User: The target is phosphomannomutase 2: MAAPGPALCLFDVDGTLTAPRQKITKEMDDFLQKLRQKIKIGVVGGSDFEKVQEQLGNDVVEKYDYVFPENGLVAYKDGKLLCKQNIQSHLGEALIQDLINYCLSYIAKVKLPKKRGTFIEFRNGMLNVSPIGRSCSQEERIEFYELDKKENIRQKFVADLRKEFAGKGLTFSIGGQISFDVFPDGWDKRYCLRHVENDGYKTIYFFGDKTMPGGNDHEIFTDPRTVGYSVTAPEDTRRICEELFS
The starting minibinder is: GATIEDVRRLLELVKKNKLSINFNYYFNKYSSGGKMTKEQYRAFLEELFEVLFEDDDRDFRKGISSEDEQEMARLIQKLKADPDLADEFVKEV

Predicted structure:
Amino acid sequence: MAAPGPALCLFDVDGTLTAPRQKITKEMDDFLQKLRQKIKIGVVGGSDFEKVQEQLGNDVVEKYDYVFPENGLVAYKDGKLLCKQNIQSHLGEALIQDLINYCLSYIAKVKLPKKRGTFIEFRNGMLNVSPIGRSCSQEERIEFYELDKKENIRQKFVADLRKEFAGKGLTFSIGGQISFDVFPDGWDKRYCLRHVENDGYKTIYFFGDKTMPGGNDHEIFTDPRTVGYSVTAPEDTRRICEELFS
Amino acid sequence: GATIEDVRRLLELVKKNKLSINFNYYFNKYSSGGKMTKEQYRAFLEELFEVLFEDDDRDFRKGISSEDEQEMARLIQKLKADPDLADEFVKEV
């Protein structure tokens, strides 16, 4: 049974509303439109707006009360663009250059069997930092990954960064085989909650499939502003919503 | 269910899109004595999915059509849901 009062359901896309990397089915789309007659609905994902449209339809801003690509750095409410945020505007050029220069200096000194290129990629919501460089081949990626598991190259790099930039409001997250991400504190999916927390909802439900520590949904799932539900497929999402809002 | 044609189509798409995947590395990582249990095969397929789609290597995947990406993802999920084809997958590679 759902809690009484005005409520919002926020859904991750991949694995929650769709099978991974797939378009939403007509059945799930129809279900969500029925649900919307009873409760406000929104979507949040790490991908850009174009990818969200590809999976949920070109009319996504008409079908959902809230659409939050890029963790809510880009935000639509009631079909209107509410927000566009980026790390340059938030952190300022001076801190960004200090960070980039430190990383480049560190990479210049780290000892690896191979180094390639594209060591730092500037993205809207984060910096991606790769000690071997993202232009490496698949074989070189595997070689680095195996070496990194033994020598903790990325862990040591991140540890040094955490010391150097302590108190600057930066988060460092190791993922994948060859890189880690640097982003402002709270700029995971929790970022989108700022757009809804003052909209009068008594309950904000969140549905996601990667809710364990280290998963993309963990922070928003465990945030005290949400009531989180962990799902394994769109069918779980539908079942739980039917149980809550019948 | 999953069939050998699903494996062949996945491998065809990998080749079509010039994806340089070291399948033997991943087979060796997840197998015991040259064979994968159903659980090991699922884990292999999960890591293959991550390598193809979650590891943000935009230069590597540049130019792959949305249709090919969606089909490869669909095939991996189908193979994972019906994990009876481990031996056949190894032989096709």
Where do they meet?

Model: The site includes a target helix running through Q138, R141, I142 and E146, and target loops around P20 and R21 and from G175 to S179. It is rich in positive side chains, with R123, R134 and K210 as well. The binder lays its second helix against the target helix, its third and fifth against the R21 loop, and an acidic stretch among the positive charges. All structures and outcomes here are computed, not measured experimentally.

User: What happens with Y25M and F49Y in the binder?

Model: Y25 rests against target I142 and E146, hydrogen bonding to the latter, while F49 touches target P20. The variant ranks far worse than the start. It has no reliably predicted placement, so contacts cannot explain why.

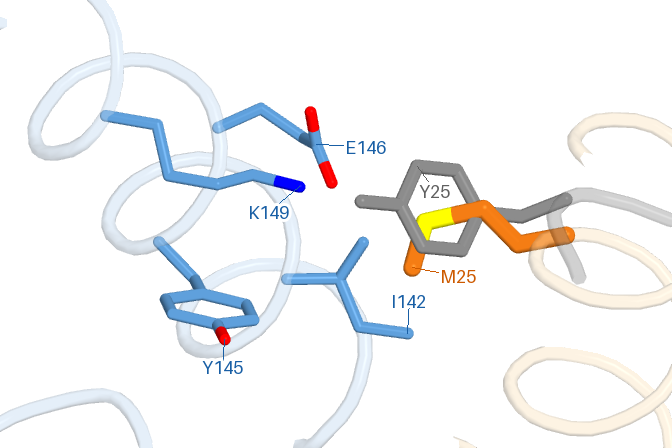
Binder mutation Y25M is shown with the old side chain gray, the new one orange, and target I142, Y145, E146 and K149 blue. Here and below, any dashes link polar atoms that lie close in one sampled model; the text follows the consensus of the predictions, so the two can differ.

User: What about N22L with R58E?

Model: N22, in the second helix, only grazes target Q138, E139 and I142, and R58 sits near the similarly charged target R123. Predicted binding is stronger, making this the current lead. L22 nestles against target Q138 and I142, with a backbone hydrogen bond to Q138, and binder K18 and I21 also engage that helix. E58 has no stable partner. Better packing and relief of charge repulsion are both plausible, but neither mutation is tested alone.

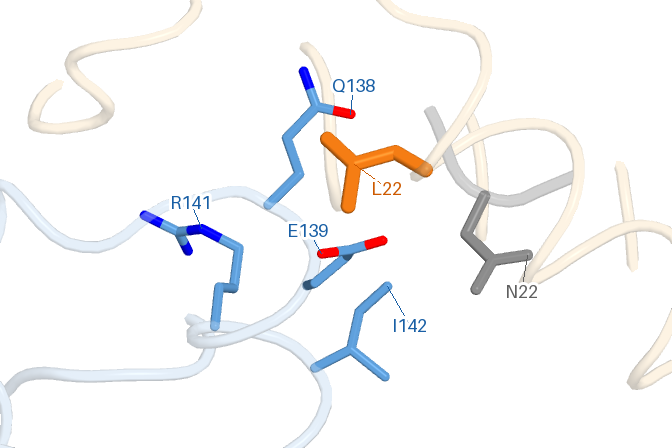
Binder mutation N22L is shown beside target Q138, E139, R141 and I142.

User: How do Y30H and F60L fare on that lead?

Model: Y30 makes no lasting target contact, and F60, in the fourth helix, leans on target R141. The ranking is about the same, so neither is kept. H30 remains unengaged and L60 still meets R141, suggesting that this contact needs no aromatic ring.

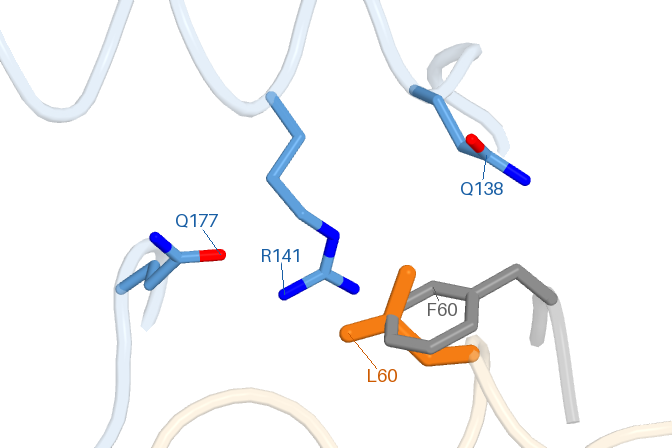
Binder mutation F60L is shown with target Q138, R141 and Q177.

User: And L22D with F53L?

Model: L22 lies against target Q138 and I142, while F53 covers target R21 and forms a backbone hydrogen bond with it. Predicted affinity falls sharply. D22 retains only packing against Q138, and L53 only the backbone bond. Aspartate probably suits the nonpolar I142 poorly, and leucine lacks a flat face to lay against arginine.

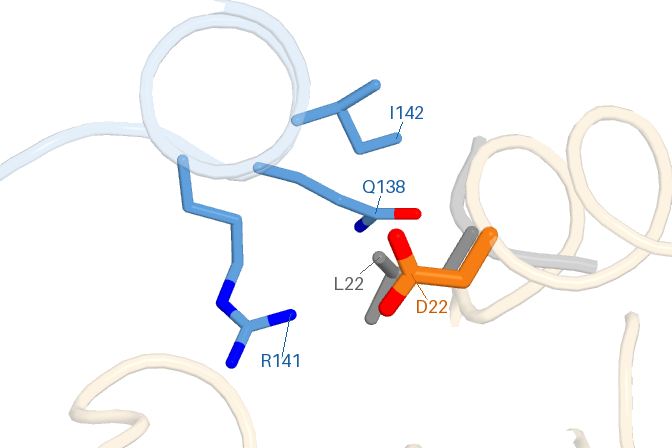
Binder mutation L22D appears beside target Q138, R141 and I142.

User: What do Y25L, V51I and D55N do?

Model: Y25 holds target I142 and E146, V51 touches target Q177, and D55, in the acidic loop, touches target G176. This ranks far worse than the current lead. I51 and N55 gain contacts, but L25 scarcely reaches I142, and the backbone bonds to target Q138 disappear. A looser hold on the target helix may outweigh the gains.

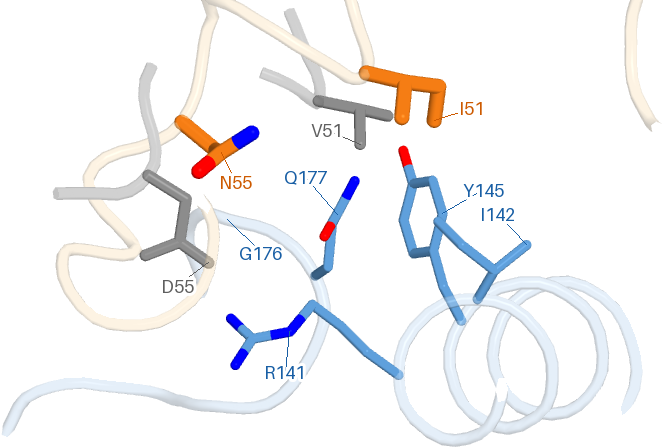
Binder mutations D55N and V51I appear with target R141, I142, Y145, G176 and Q177.

User: How about F49Y, V51I and D57P?

Model: F49 meets target P20, V51 meets target Q177, and D57, at the start of the fourth helix, brushes target R134 and S179. Predicted binding is weaker. Y49 adds contact with target R21, I51 keeps Q177, and P57 has no steady partner. The contacts offer no clear cause, though proline might restrict the backbone unfavorably.

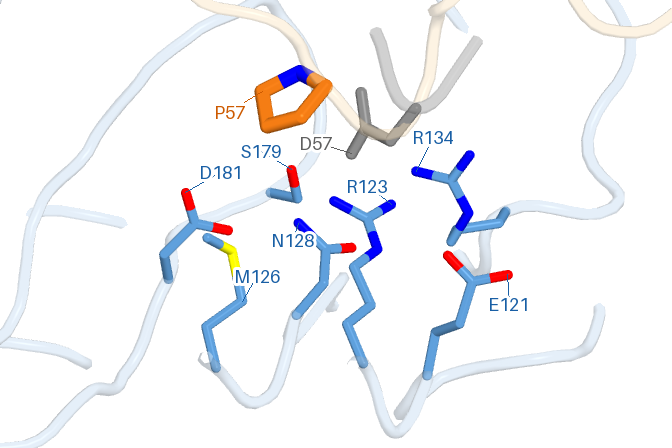
Binder mutation D57P is shown with target residues including R123, R134 and S179.

User: What comes of Y25I, D56Y and S66A?

Model: Y25 engages target I142 and E146, D56 grazes target S47 in the current lead, and S66 hydrogen bonds to target E54. Predicted affinity falls a long way. The binder shifts: I25 meets target E139 and I142 but misses E146, Y56 pairs its backbone with target G176, and A66 moves to target R21 and Q22. Losing the tyrosine's hydrogen bond or the loop's negative charge could each contribute.

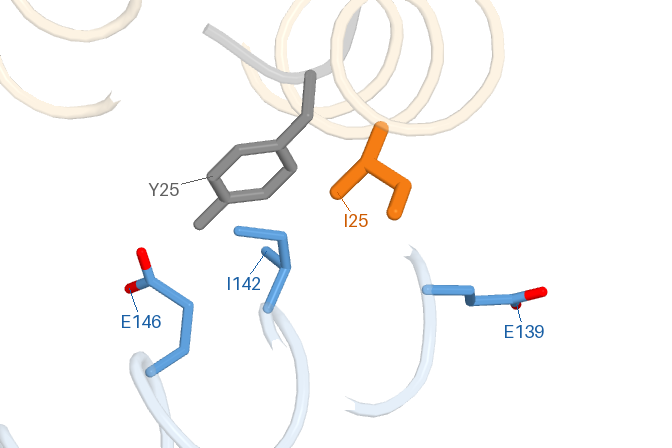
Binder mutation Y25I is drawn with target E139, I142 and E146.

User: And F60L paired with K80A?

Model: F60 rests on target R141, while K80 has no regular target partner. Predicted binding is essentially unchanged, and the current lead stays. L60 preserves the R141 contact and A80 stays unengaged, so both seem tolerated.

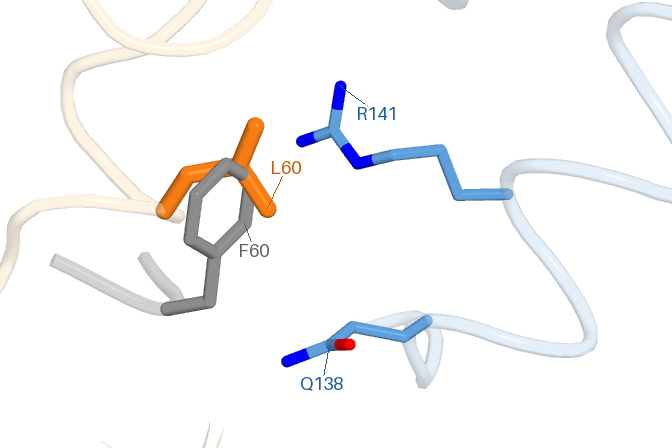
Binder mutation F60L is drawn beside target Q138 and R141.

User: What about Y26F, E58P and R74I?

Model: Y26 hydrogen bonds to target Q177, E58 has no stable contact, and R74 skims target Q22. The variant ranks worse. F26, P58 and I74 settle against target Y145, R141 and Q22 respectively, but binder V51, Q70 and A73 lose contacts. Removing the tyrosine hydroxyl eliminates its bond to Q177, which may matter, as may putting proline in a helix.

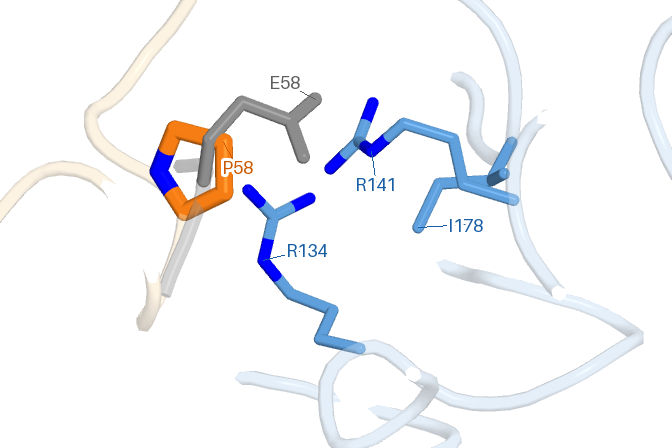
Binder mutation E58P appears with target R134, R141 and I178.

User: How does Q70S with A86Y compare?

Model: Q70, in the fifth helix, makes a backbone hydrogen bond with target Q22 and another hydrogen bond with target E54. A86 has no lasting contact. Predicted binding is much weaker, and the binder's placement is uncertain. Serine may be too short to replace glutamine, or the bulky tyrosine may disturb the binder's fold.

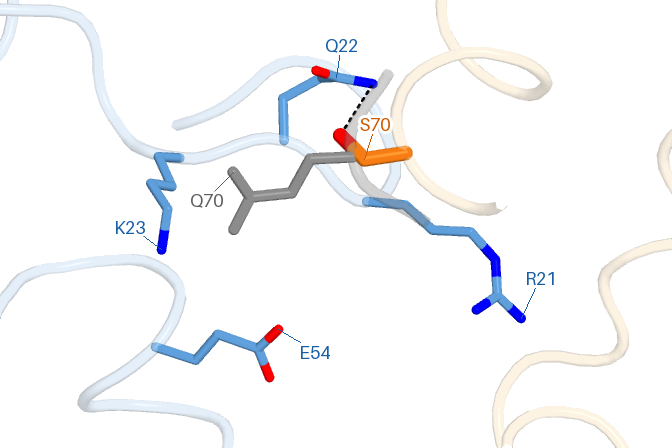
Binder mutation Q70S is shown with target R21, Q22, K23 and E54.

User: What happens with Y25N, E47K and E54T?

Model: Y25 lies on target I142 and E146, E47 just reaches target Y145, and binder E54 forms a salt bridge with target K210. This variant ranks far worse, with no dependable arrangement to inspect. Losing the ring could hurt, as could making the binder more positive against a positive site.

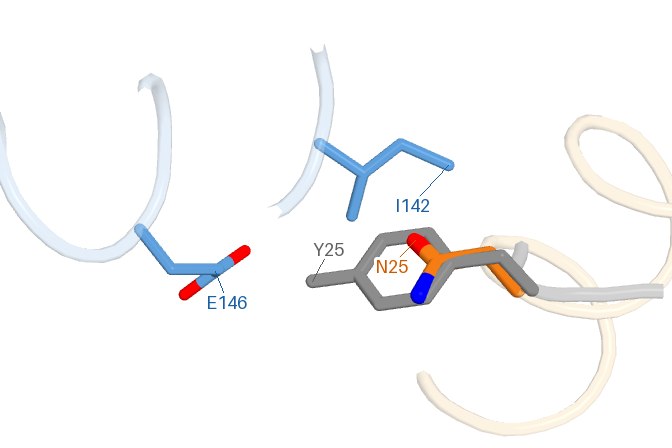
Binder mutation Y25N is shown with target I142 and E146.

User: And Y26V, E69G and R74L?

Model: Y26 bonds to target Q177, E69 forms a salt bridge with target K51 in the current lead, and R74 grazes target Q22. Predicted affinity falls. L74 sits against Q22, but V26 and G69 have no steady partners. The added packing apparently fails to make up for the lost polar interactions.

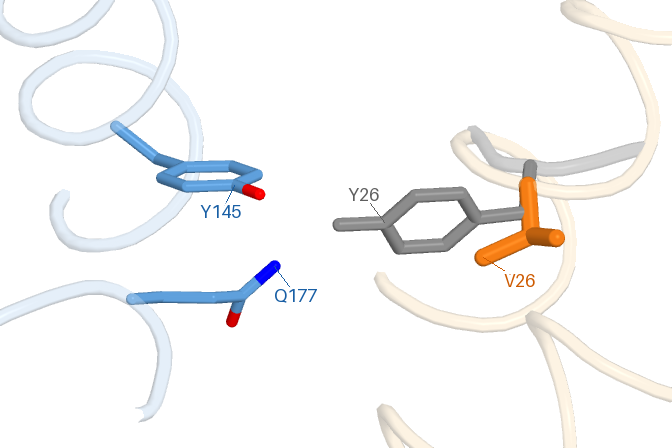
Binder mutation Y26V appears with target Y145 and Q177.

User: What do F53K and D55Y do?

Model: F53 covers target R21, and D55 touches target G176. Predicted binding is far weaker. The binder repositions, leaving K53 unengaged and Y55 against target R141 and Q177, while binder Y25 and Y26 lose their former hydrogen bonds. Lysine may be repelled by R21, and tyrosine may be too large for the original loop fit.

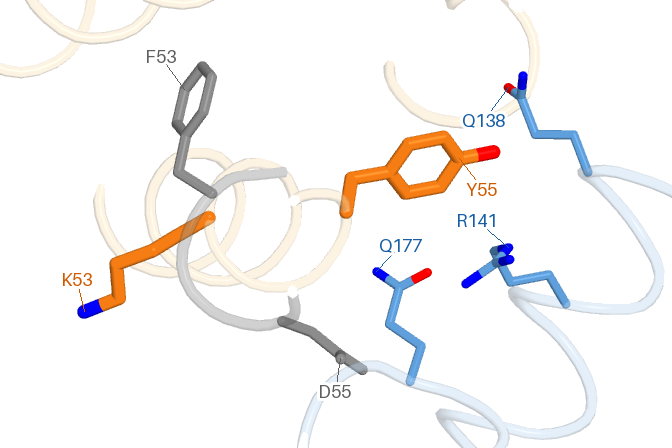
Binder mutations D55Y and F53K are shown with target Q138, R141 and Q177, with the old binder overlaid on the new pose.

User: How about K18T, F49Y and F53W?

Model: K18 has a backbone hydrogen bond to target Q138, F49 touches target P20, and F53 holds target R21. The combination ranks worse. T18 keeps its bond and Y49 reaches both P20 and R21, while W53 lies against R21 without the backbone bond. The larger ring may fit less well, though the other mutations could share the cost.

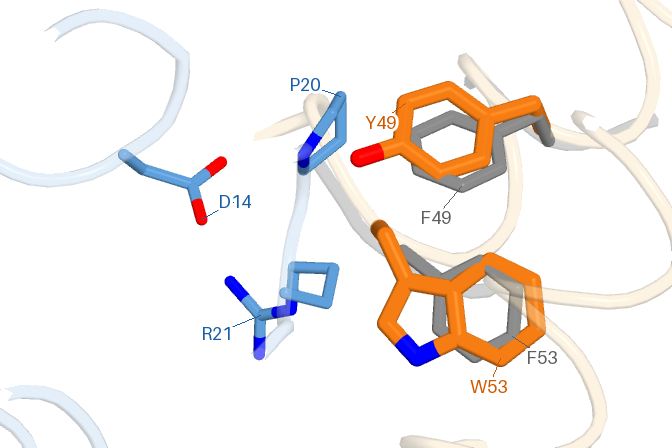
Binder mutations F49Y and F53W appear beside target D14, P20 and R21.

User: What comes of S32E, D57G and F60L?

Model: S32 has no stable contact, D57 brushes target R134 and S179, and F60 leans on target R141. Predicted affinity rises greatly, and this becomes the current lead. E32 stays unengaged, G57 grazes R141, and L60 meets target Q138 as well as R141. Nearby, binder D55 gains contact with target G175, and binder D56 gains a salt bridge and backbone hydrogen bond with R141. Glycine's flexibility may let the acidic loop settle into the site. Earlier variants containing F60L leave the ranking level, which fits that idea but does not isolate D57G.

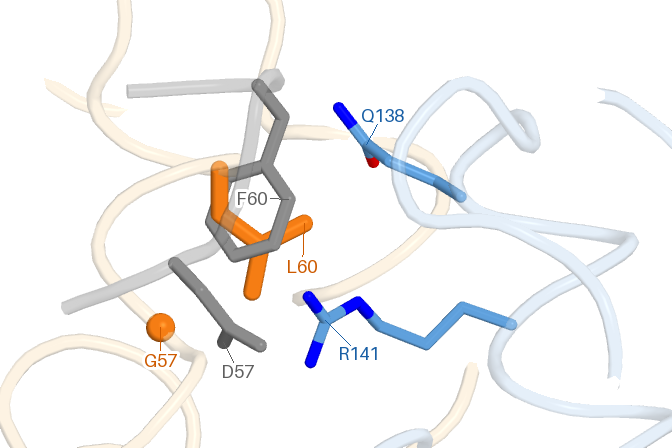
Binder mutations D57G and F60L are shown with target Q138 and R141, with the old binder overlaid on the new pose.

User: Which design ranks best overall?

Model: The one carrying N22L, S32E, D57G, R58E and F60L, which ranks far better than the start and has a confidently predicted interface: GATIEDVRRLLELVKKNKLSILFNYYFNKYSEGGKMTKEQYRAFLEELFEVLFEDDGEDLRKGISSEDEQEMARLIQKLKADPDLADEFVKEV

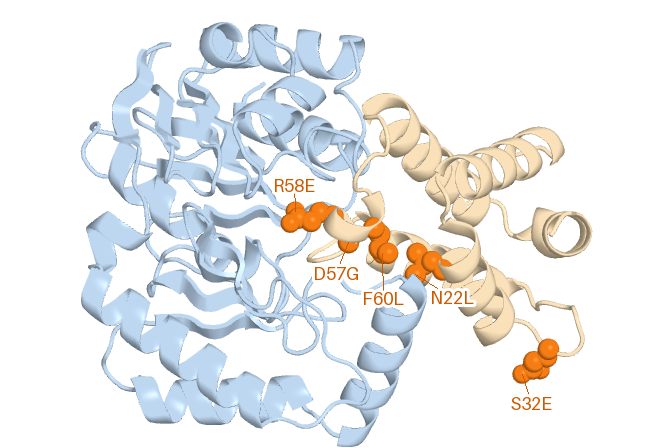
The final complex shows the target in pale blue and the binder in pale orange, with side chains that differ from the start as orange spheres.

User: So what does this target want from a binder?

Model: The predictions favor three contact areas, though the evidence comes from combined mutations. Against the target helix, they favor nonpolar binder I21 and L22, plus Y25, whose ring and hydroxyl suit target I142 and E146. Every variant replacing Y25 ranks far worse. Its neighbor Y26 offers a hydroxyl to target Q177.

Around target P20 and R21, they favor phenylalanines at binder positions 49 and 53. In support, binder E69 pairs with target R21, Q70 bonds to target Q22, and S66 to target E54.

Among the positive charges, they favor acidic side chains, with glycine at 57 and leucine sufficient at 60. In the final model, binder E54 pairs with target K210, E58 with target R123 and R134, and D59 with target R134 and R141. Binder D56 pairs with R141 too, and hydrogen bonds to the target backbone from Q177 to S179.

The predictions disfavor combinations that put charge at binder positions 22 or 53, tyrosine at 49, 55 or 56, or proline at 57 or 58, along with those that strip away these polar contacts.